An arginine with a second arginine right beside it marks this site on a bacterial serine 3-dehydrogenase, which a helical minibinder of 94 residues is designed to cover.

Target sequence: MARNRGVAVVTGASSGIGAATARALADAGYDVVLGARRADLLADVAQQCGGRAIPLDVTDDASVAAFAAQVERCDLLVNNAGGALGTDSVADADLDDWRRMHEVNVLGTLRVTKALLPKLVASGDGQVVTIGSIAAREPYQGGAGYNAAKHAVAAMTRVLRLELLGQPVRVCEIDPGMVHTDFSLVRFKGDQERADAVYAGVEPLLAEDVADAVAWVATRPSRVNIDQLLMLARDQTSAQVVHRRAQ

Starting binder: SVEEAIRERFERVMEMIEENPDEAIYDLAERIADEAVDRWEGVENEDEYDALIYNLRDVVRLALRGEATREELLELFSEIVRDFFDEESIAAHR

Predicted complex (target, then binder):
């Protein structure tokens, strides 16, 4: 008989890495709970993975509390909600964008983790997997606000790991480089030409590549903590160095 | 017609802005986006939803700061709506 691996919560689950992760975790034997601000936008992913769609705004305390109340058990939390806004220089920064990136990426991750941590501990073999970025490790021109937010997430994740020593909860940060998703569409606020230009001449990672890594991490023996996993497209060697084919 | 549907929605948007001058700009833009997504089709995932919110935030900021005429705001709003929603759905007034 196939064994149920318990309940996996995925935030930001309606598209991209989150949607692919939900599917991969369902295939690995998890009952998947999908969180996103609009549950109607989760319907297709929920059907594909046999999962349960619940509204979740990671920036709203009441929403997080209501979401957590509907999750009776949590064996795995995948913190995927987040994103970047714009490419302004530090000198020309839009402070609304900086506040928003911090609110979603940093405080949003913290809110959900706080709300579910008691259930992760109670599971007896819990795990938190946070989707970071190469931006958590290396700054790049045009990325100041996003880089700052992702560095903060990395720091918080390391501290959480230290605090959970001796408790039955593993902590992992998966840091992808360039991934072909609508991440760039959000960054450029709907400007499809600018979003498409990010990938010009490049063979990037796919959301499925990241999802596969999440599933692998999640299914390691309970004694194994994968602390950090950096994964880049073969043609990318750093945040700023990418091989682009001639056009 | 698409133009009539957009103008009607725009009048609702302006009422929301006028009634809520102290609401955080992002939160108001999100509520405006929610009403549009509830009514019209075209936004299929959270990334498109976020992009819509950030575009509508620009309309809200311009309106609250008095930096655009009502006609300029309608034009900007119309461009946003046509970019994110199916014209057939807009015309249907769902």
């Amino acid at each position: 008989m196939a064994r149920n691996r318990g309940v996996a919560v995925v935030t930001g689950a309606s598209s991209g890495i989150g949607a692919a992760t939900a599917r991969a975790l369902a295939d690995a034997g998890y009952d998947v709970v999908l969180g996103a601000r609009r549950a109607d936008l989760l319907a297709d992913v929920a059907q594909q993975c046999g999962g349960r769609a619940i509204p979740l705004d990671v920036t709203d305390d009441a929403s997080v509390a209501a979401f957590a109340a509907q999750v009776e058990r949590c064996d795995l939390l995948v913190n995927n909600a987040g994103g970047a806004l714009g490419t302004d220089s530090v000198a020309d920064a839009d402070l609304d964008d900086w506040r928003r990136m911090h609110e979603v990426n940093v405080l949003g991750t913290l809110r959900v983790t706080k709300a579910l941590l008691p259930k992760l501990v109670a599971s007896g073999d819990g795990q938190v997997v946070t989707i970071g970025s190469i931006a958590a490790r290396e700054p790049y021109q045009g990325g100041a606000g996003y880089n700052a937010a992702k560095h903060a997430v990395a720091a918080m994740t390391r501290v959480l790991r230290l605090e959970l020593l001796g408790q039955p909860v593993r902590v992992c940060e998966i840091d992808p480089g360039m991934v072909h998703t609508d991440f760039s569409l959000v960054r450029f606020k709907g400007d499809q030409e600018r979003a498409d230009a990010v990938y010009a001449g490049v063979e990037p990672l796919l959301a499925e590549d990241v999802a596969d890594a999440v599933a692998w991490v999640a299914t390691r023996p309970s004694r194994v903590n994968i602390d950090q996993l950096l994964m880049l497209a073969r043609d990318q060697t750093s945040a700023q160095v990418v091989h682009r084919r001639a056009q | 017609s698409v133009e009539e549907a957009i103008r009607e929605r725009f009048e609702r948007v302006m009422e929301m802005i006028e009634e809520n001058p102290d609401e955080a700009i992002y939160d108001l833009a999100e509520r405006i986006a929610d009403e549009a997504v509830d009514r019209w089709e075209g936004v299929e995932n959270e990334d498109e939803y976020d992009a819509l919110i950030y575009n509508l935030r620009d309309v809200v900021r311009l309106a609250l700061r008095g930096e655009a005429t009502r006609e300029e705001l309608l034009e900007l709003f119309s461009e946003i709506v046509r970019d994110f929603f199916d014209e057939e759905s807009i015309a249907a007034h769902r």

Every structure and outcome here is computed, with nothing measured. Each candidate is compared with the parent sequence, the best design so far. Edited residues are always the binder's.

Q: Glu30, in the binder's second helix, sits near a like charge, the target's Asp57. Is predicted binding preserved with E30D?

A: Preserved and improved. Asp30 forms salt bridges with the target's Arg37 and Arg100, while the binder's Tyr26 trades its hydrogen bonds to those arginines for one to the target's Asp97. The shorter side chain probably places the same charge more favorably. E30D enters the parent sequence.

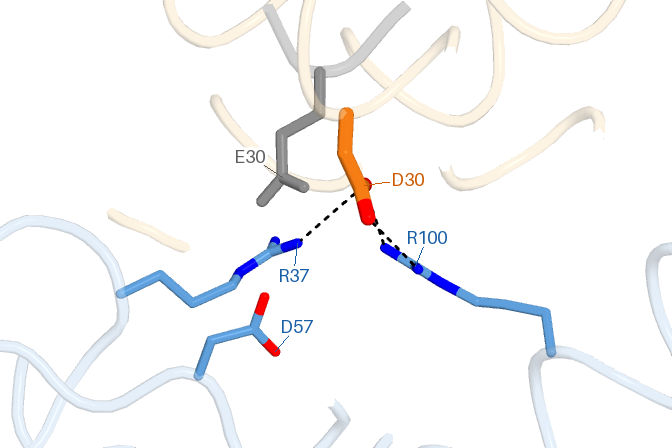
E30D near the target's Arg37, Asp57 and Arg100, with the old side chain gray, the new one orange and target residues blue. Only one of the repeated predictions is pictured each time, with dashes for its possible hydrogen bonds; some don't hold up in repeat predictions, and the text doesn't count them.

Q: Asp34, one turn along, forms a salt bridge with the target's Arg38. Does D34R weaken or strengthen the modelled grip?

A: It weakens it greatly, leaving no reliable placement for the binder. A positive charge facing arginines probably turns attraction into repulsion. Asp34 stays.

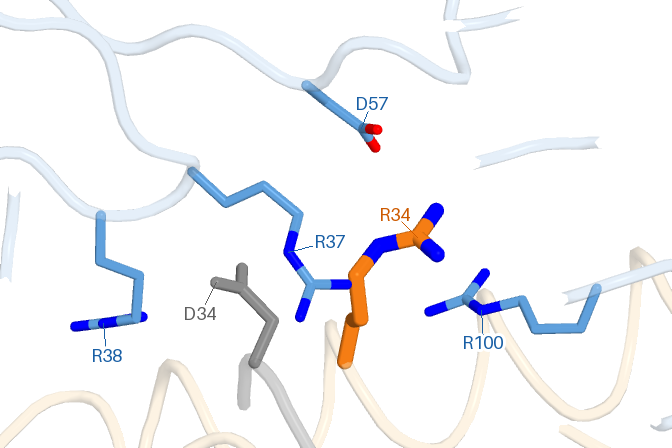
D34R laid onto the earlier pose, with the target's Arg37 and Arg38.

Q: Asp83, in the fourth helix, has no steady contact with the target. How does D83Y compare in predicted affinity?

A: It falls short. Tyr83 rests against the target's Gly190 and hydrogen-bonds to its backbone, but the binder's Asp34, Val37 and Asp38 all lose hold of the target's Arg38. The new contact apparently costs more than it brings.

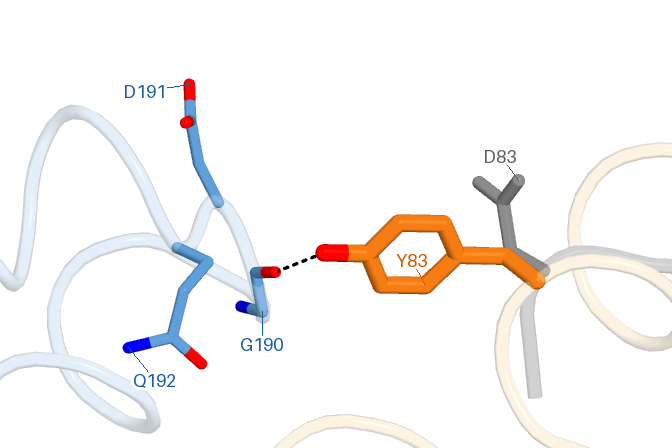
D83Y beside the target's Gly190, Asp191 and Gln192.

Q: Asp38 pairs with the target's Arg38. In the third helix, Tyr54 lies against the target's Leu85, Gly86 and Lys189, hydrogen-bonding to the Gly86 backbone, and Arg61 pairs with the target's Asp94. Are D38P, Y54E and R61L together predicted to be better, worse or a tie?

A: Far worse, with no dependable model of the complex. Two charge pairs and a ring go at once, and proline may disturb the second helix, so no single edit can be blamed.

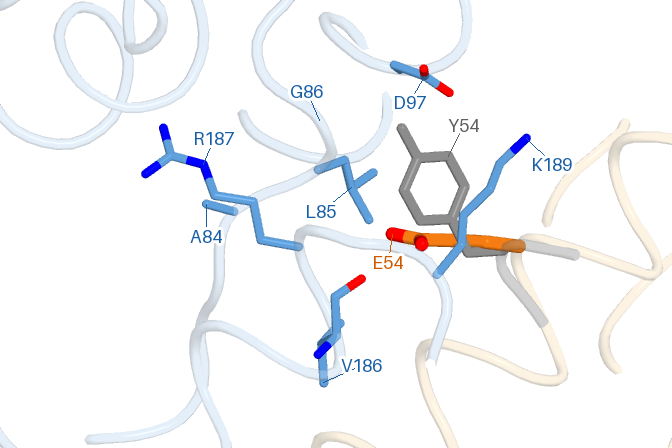
Y54E laid onto the earlier pose, with the target's Leu85, Gly86 and Lys189.

Q: Glu46, at the start of the third helix, hydrogen-bonds to the target's Ser14 and forms a salt bridge with its Arg37. Does predicted binding survive E46D?

A: Yes, essentially unchanged. Asp46 gives up the salt bridge but nestles against Ser14 and keeps a hydrogen bond to it, suggesting that this bridge is dispensable. The parent sequence keeps Glu46.

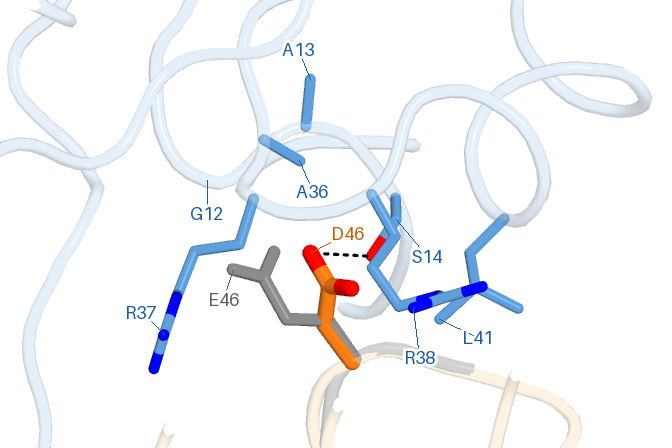
E46D with the target's Ser14, Ala36 and Arg37.

Q: Back to Tyr54, whose ring meets the target's Leu85, Gly86 and Lys189. Does Y54N alone loosen or tighten the computed grip?

A: It loosens it sharply. Asn54 only grazes Leu85, and elsewhere the binder's Arg65 loses a salt bridge with the target's Asp96. A small amide probably cannot cover the surface that the ring did.

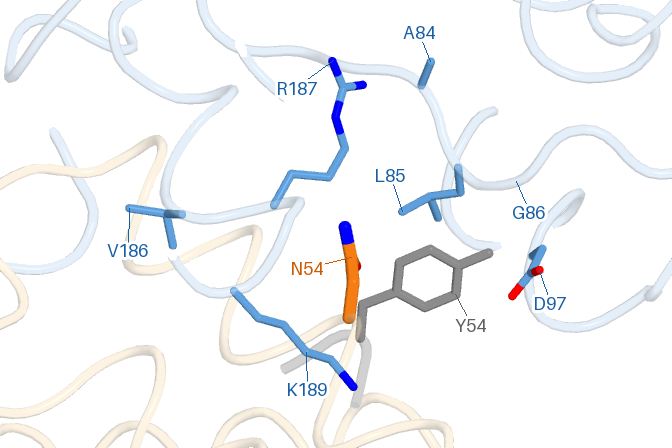
Y54N with the target's Leu85, Gly86 and Lys189.

Q: Glu48, in the third helix, just brushes the target's Leu185. Where does E48F stand in expected affinity?

A: It closely matches the parent sequence. Phe48 does settle against Leu185, a reasonable hydrophobic pairing, but the contact seems too peripheral to matter. The edit is not kept.

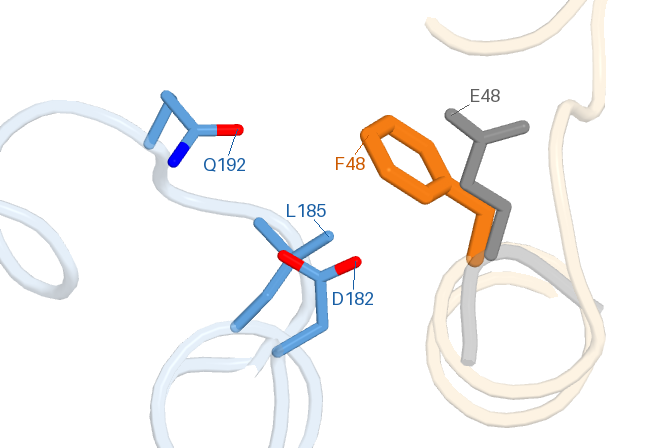
E48F near the target's Asp182 and Leu185.

Q: In the second helix, Ile25 scarcely reaches the target's Asp96 and Ile32 has no steady partner, while Tyr54 covers the target's Leu85, Gly86 and Lys189. Is the prediction for I25L, I32A and Y54W better, worse or a tie?

A: Worse. Leu25 meets Asp96, Ala32 still has no partner, and Trp54 extends to the target's Asp97 and Arg187 but lacks the hydrogen bond to Gly86. That lost bond may matter, as may a hollow left within the binder by alanine; this candidate cannot separate them.

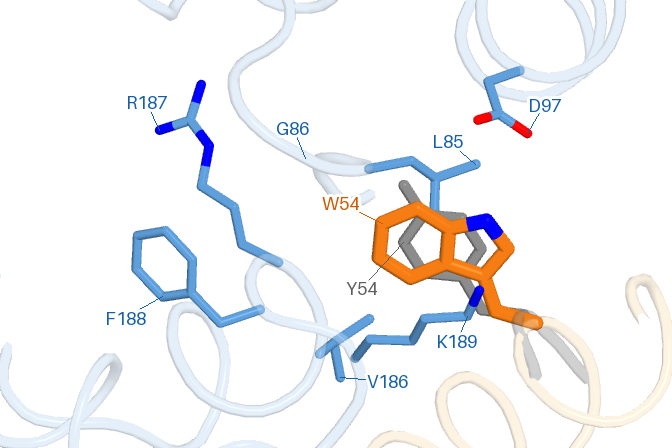
Y54W with the target's Leu85, Gly86, Asp97, Arg187 and Lys189.

Q: Tyr26, in the second helix, leans on the target's Asp96 and Arg100 and hydrogen-bonds to its Asp97. Is modelled binding preserved with Y26D?

A: No, it is greatly reduced, and the binder's position becomes uncertain. Aspartate removes the ring and brings a negative charge toward two target aspartates, both plausible costs.

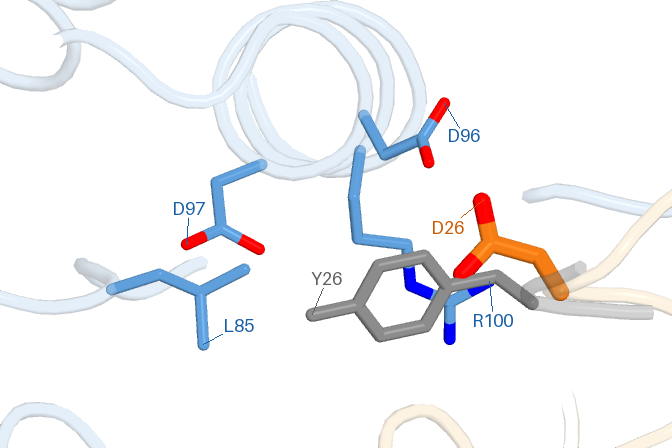
Y26D with the target's Asp96, Asp97 and Arg100.

Q: Ala51, in the third helix, lightly touches the target's Leu185, Val186, Lys189 and Gly190. Does A51K strengthen or weaken the predicted hold?

A: It weakens it. Lys51 lies along Leu185 and Val186, but the binder's Asp47 loses contact with Val186, and its Tyr54 with the target's Gly86. The long side chain may be crowding its neighbors out of place.

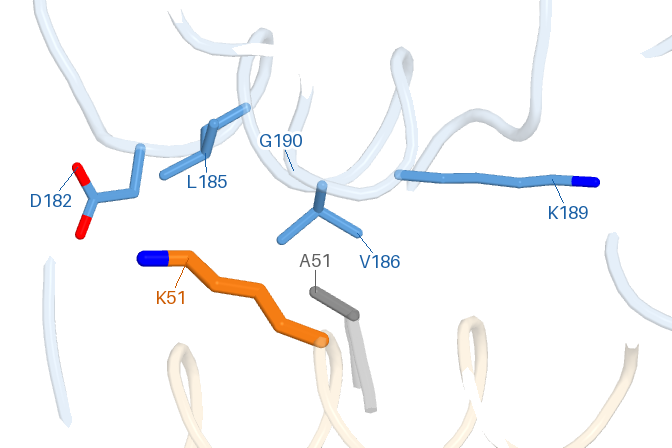
A51K with the target's Leu185, Val186 and Lys189.

Q: Along the third helix, Glu46 engages the target's Ser14 and Arg37, Asp58 pairs with its Lys189, and Arg61 with its Asp94. How does a candidate with E46Q, D58Y and R61Y compare in computed affinity?

A: It falls far short, with no trustworthy complex. Each edit neutralizes one side of a salt bridge, a likely cause, though their shares cannot be told apart here.

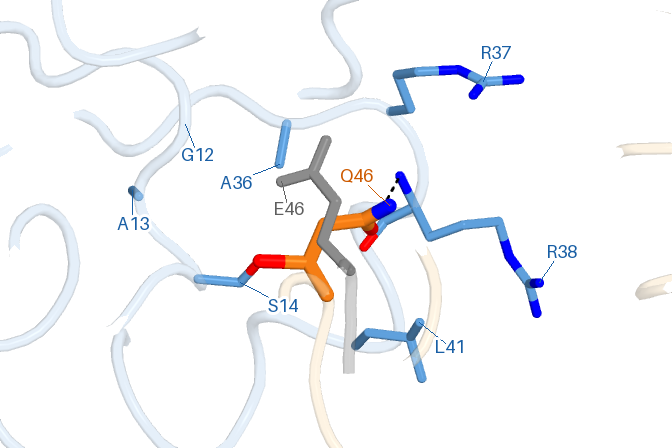
E46Q with the target's Ser14, Arg37 and Arg38.

Q: Ile25 skims the target's Asp96, and Tyr26 contacts its Asp96, Asp97 and Arg100. Arg57, in the third helix, bridges the target's Asp94 and Asp97 near its Lys189. Better, worse or a tie in the prediction for I25K, Y26R and R57K?

A: Far worse, and no convincing arrangement emerges. Positive charges might seem suited to these aspartates, but the target's Arg100 is close too, and lysine may span two acids less well than arginine. Losing the Tyr26 ring again is another suspect, though no edit is isolated.

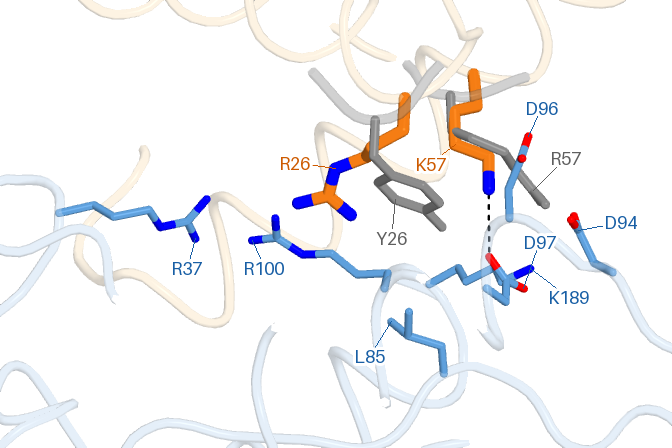
Y26R and R57K with the target's Asp94, Asp96, Asp97 and Arg100.

Q: Arg61 forms a salt bridge with the target's Asp94. Is predicted binding preserved with R61Y alone?

A: No, it drops steeply, and the binder cannot be placed with confidence. This acidic patch appears to need a positive partner, which fits both earlier candidates that replaced Arg61 with an uncharged residue.

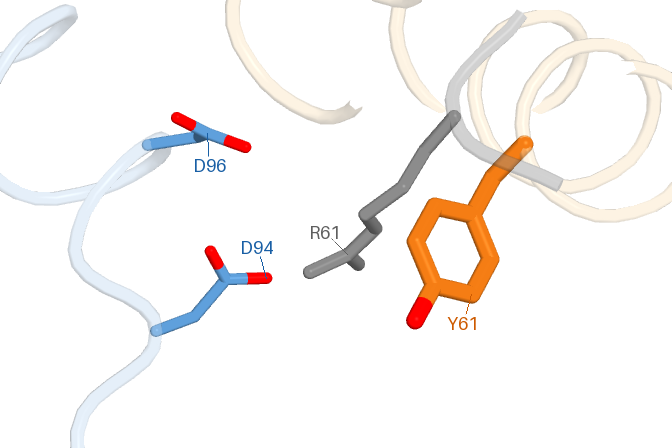
R61Y with the target's Asp94 and Asp96.

Q: Asp27, in the second helix, has no steady partner. Asn45, in the loop before the third helix, grazes the target's Ser15, Leu41 and Asp182, and Tyr49 rests on its Arg37 and Arg38. Do D27K, N45D and Y49L weaken or strengthen the modelled grip?

A: They strengthen it. Lys27 just reaches the target's Thr59, Asp45 sits against Ser15 despite the like charge of Asp182, and Leu49 keeps both arginine contacts. The binder's Glu46 loses a hydrogen bond to the target's Ser14 but now nestles against Ser14 and Arg37 and bonds to the Arg38 backbone. A closer fit there may explain the gain, but no edit can claim it alone. All three join the parent sequence.

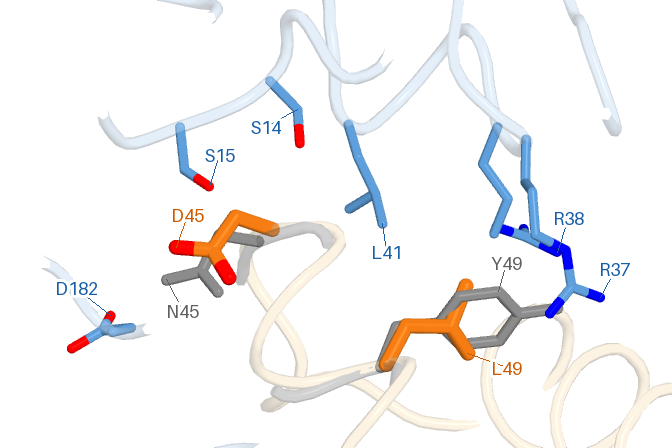
Y49L and N45D with the target's Ser15, Arg37, Arg38 and Asp182.

Q: In this new parent sequence, Tyr54 still covers the target's Leu85, Gly86 and Lys189. How does Y54K compare in predicted affinity?

A: It falls far short. Lys54 hardly reaches Gly86, the binder shifts, and its Tyr26 loses the target's Leu85, Asp96 and Asp97. As with asparagine, the missing ring is a likely cause, and repulsion from Lys189 may add to it.

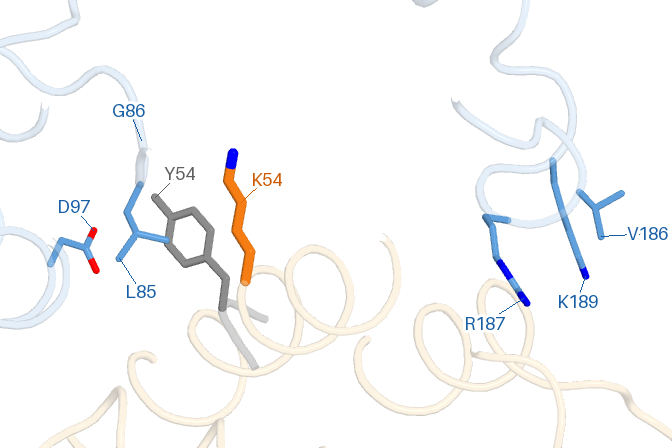
Y54K with the target's Leu85, Gly86 and Lys189.

The best design overall carries D27K, E30D, N45D and Y49L. It is predicted to bind far better than the starting binder, with a confidently modelled interface.

Final binder: SVEEAIRERFERVMEMIEENPDEAIYKLADRIADEAVDRWEGVEDEDELDALIYNLRDVVRLALRGEATREELLELFSEIVRDFFDEESIAAHR

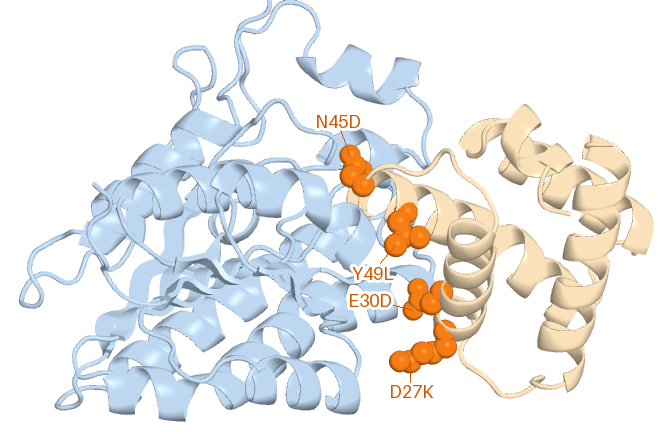
The final complex, target pale blue and binder pale orange, with side chains that differ from the start as orange spheres.

What, then, does this target want? The predictions favor acids facing its arginines: a short aspartate at binder position 30 for Arg37 and Arg100, and Asp34, supported by Asp38, for Arg38. They favor positive charge facing the target's Asp94, Asp96 and Asp97, supplied by the binder's Arg61 and probably Arg57. Between these charged patches they favor tyrosines at binder positions 26 and 54, each offering both a ring and a hydrogen bond.

Binder position 46 tolerates either acid, 48 tolerates a ring, leucine serves at 49, and 51 seems best left small. The predictions argue against reversing the charge at 34, neutralizing 61, replacing either tyrosine with a small or charged residue, and gaining an outlying contact at the expense of the hold on the target's Arg38.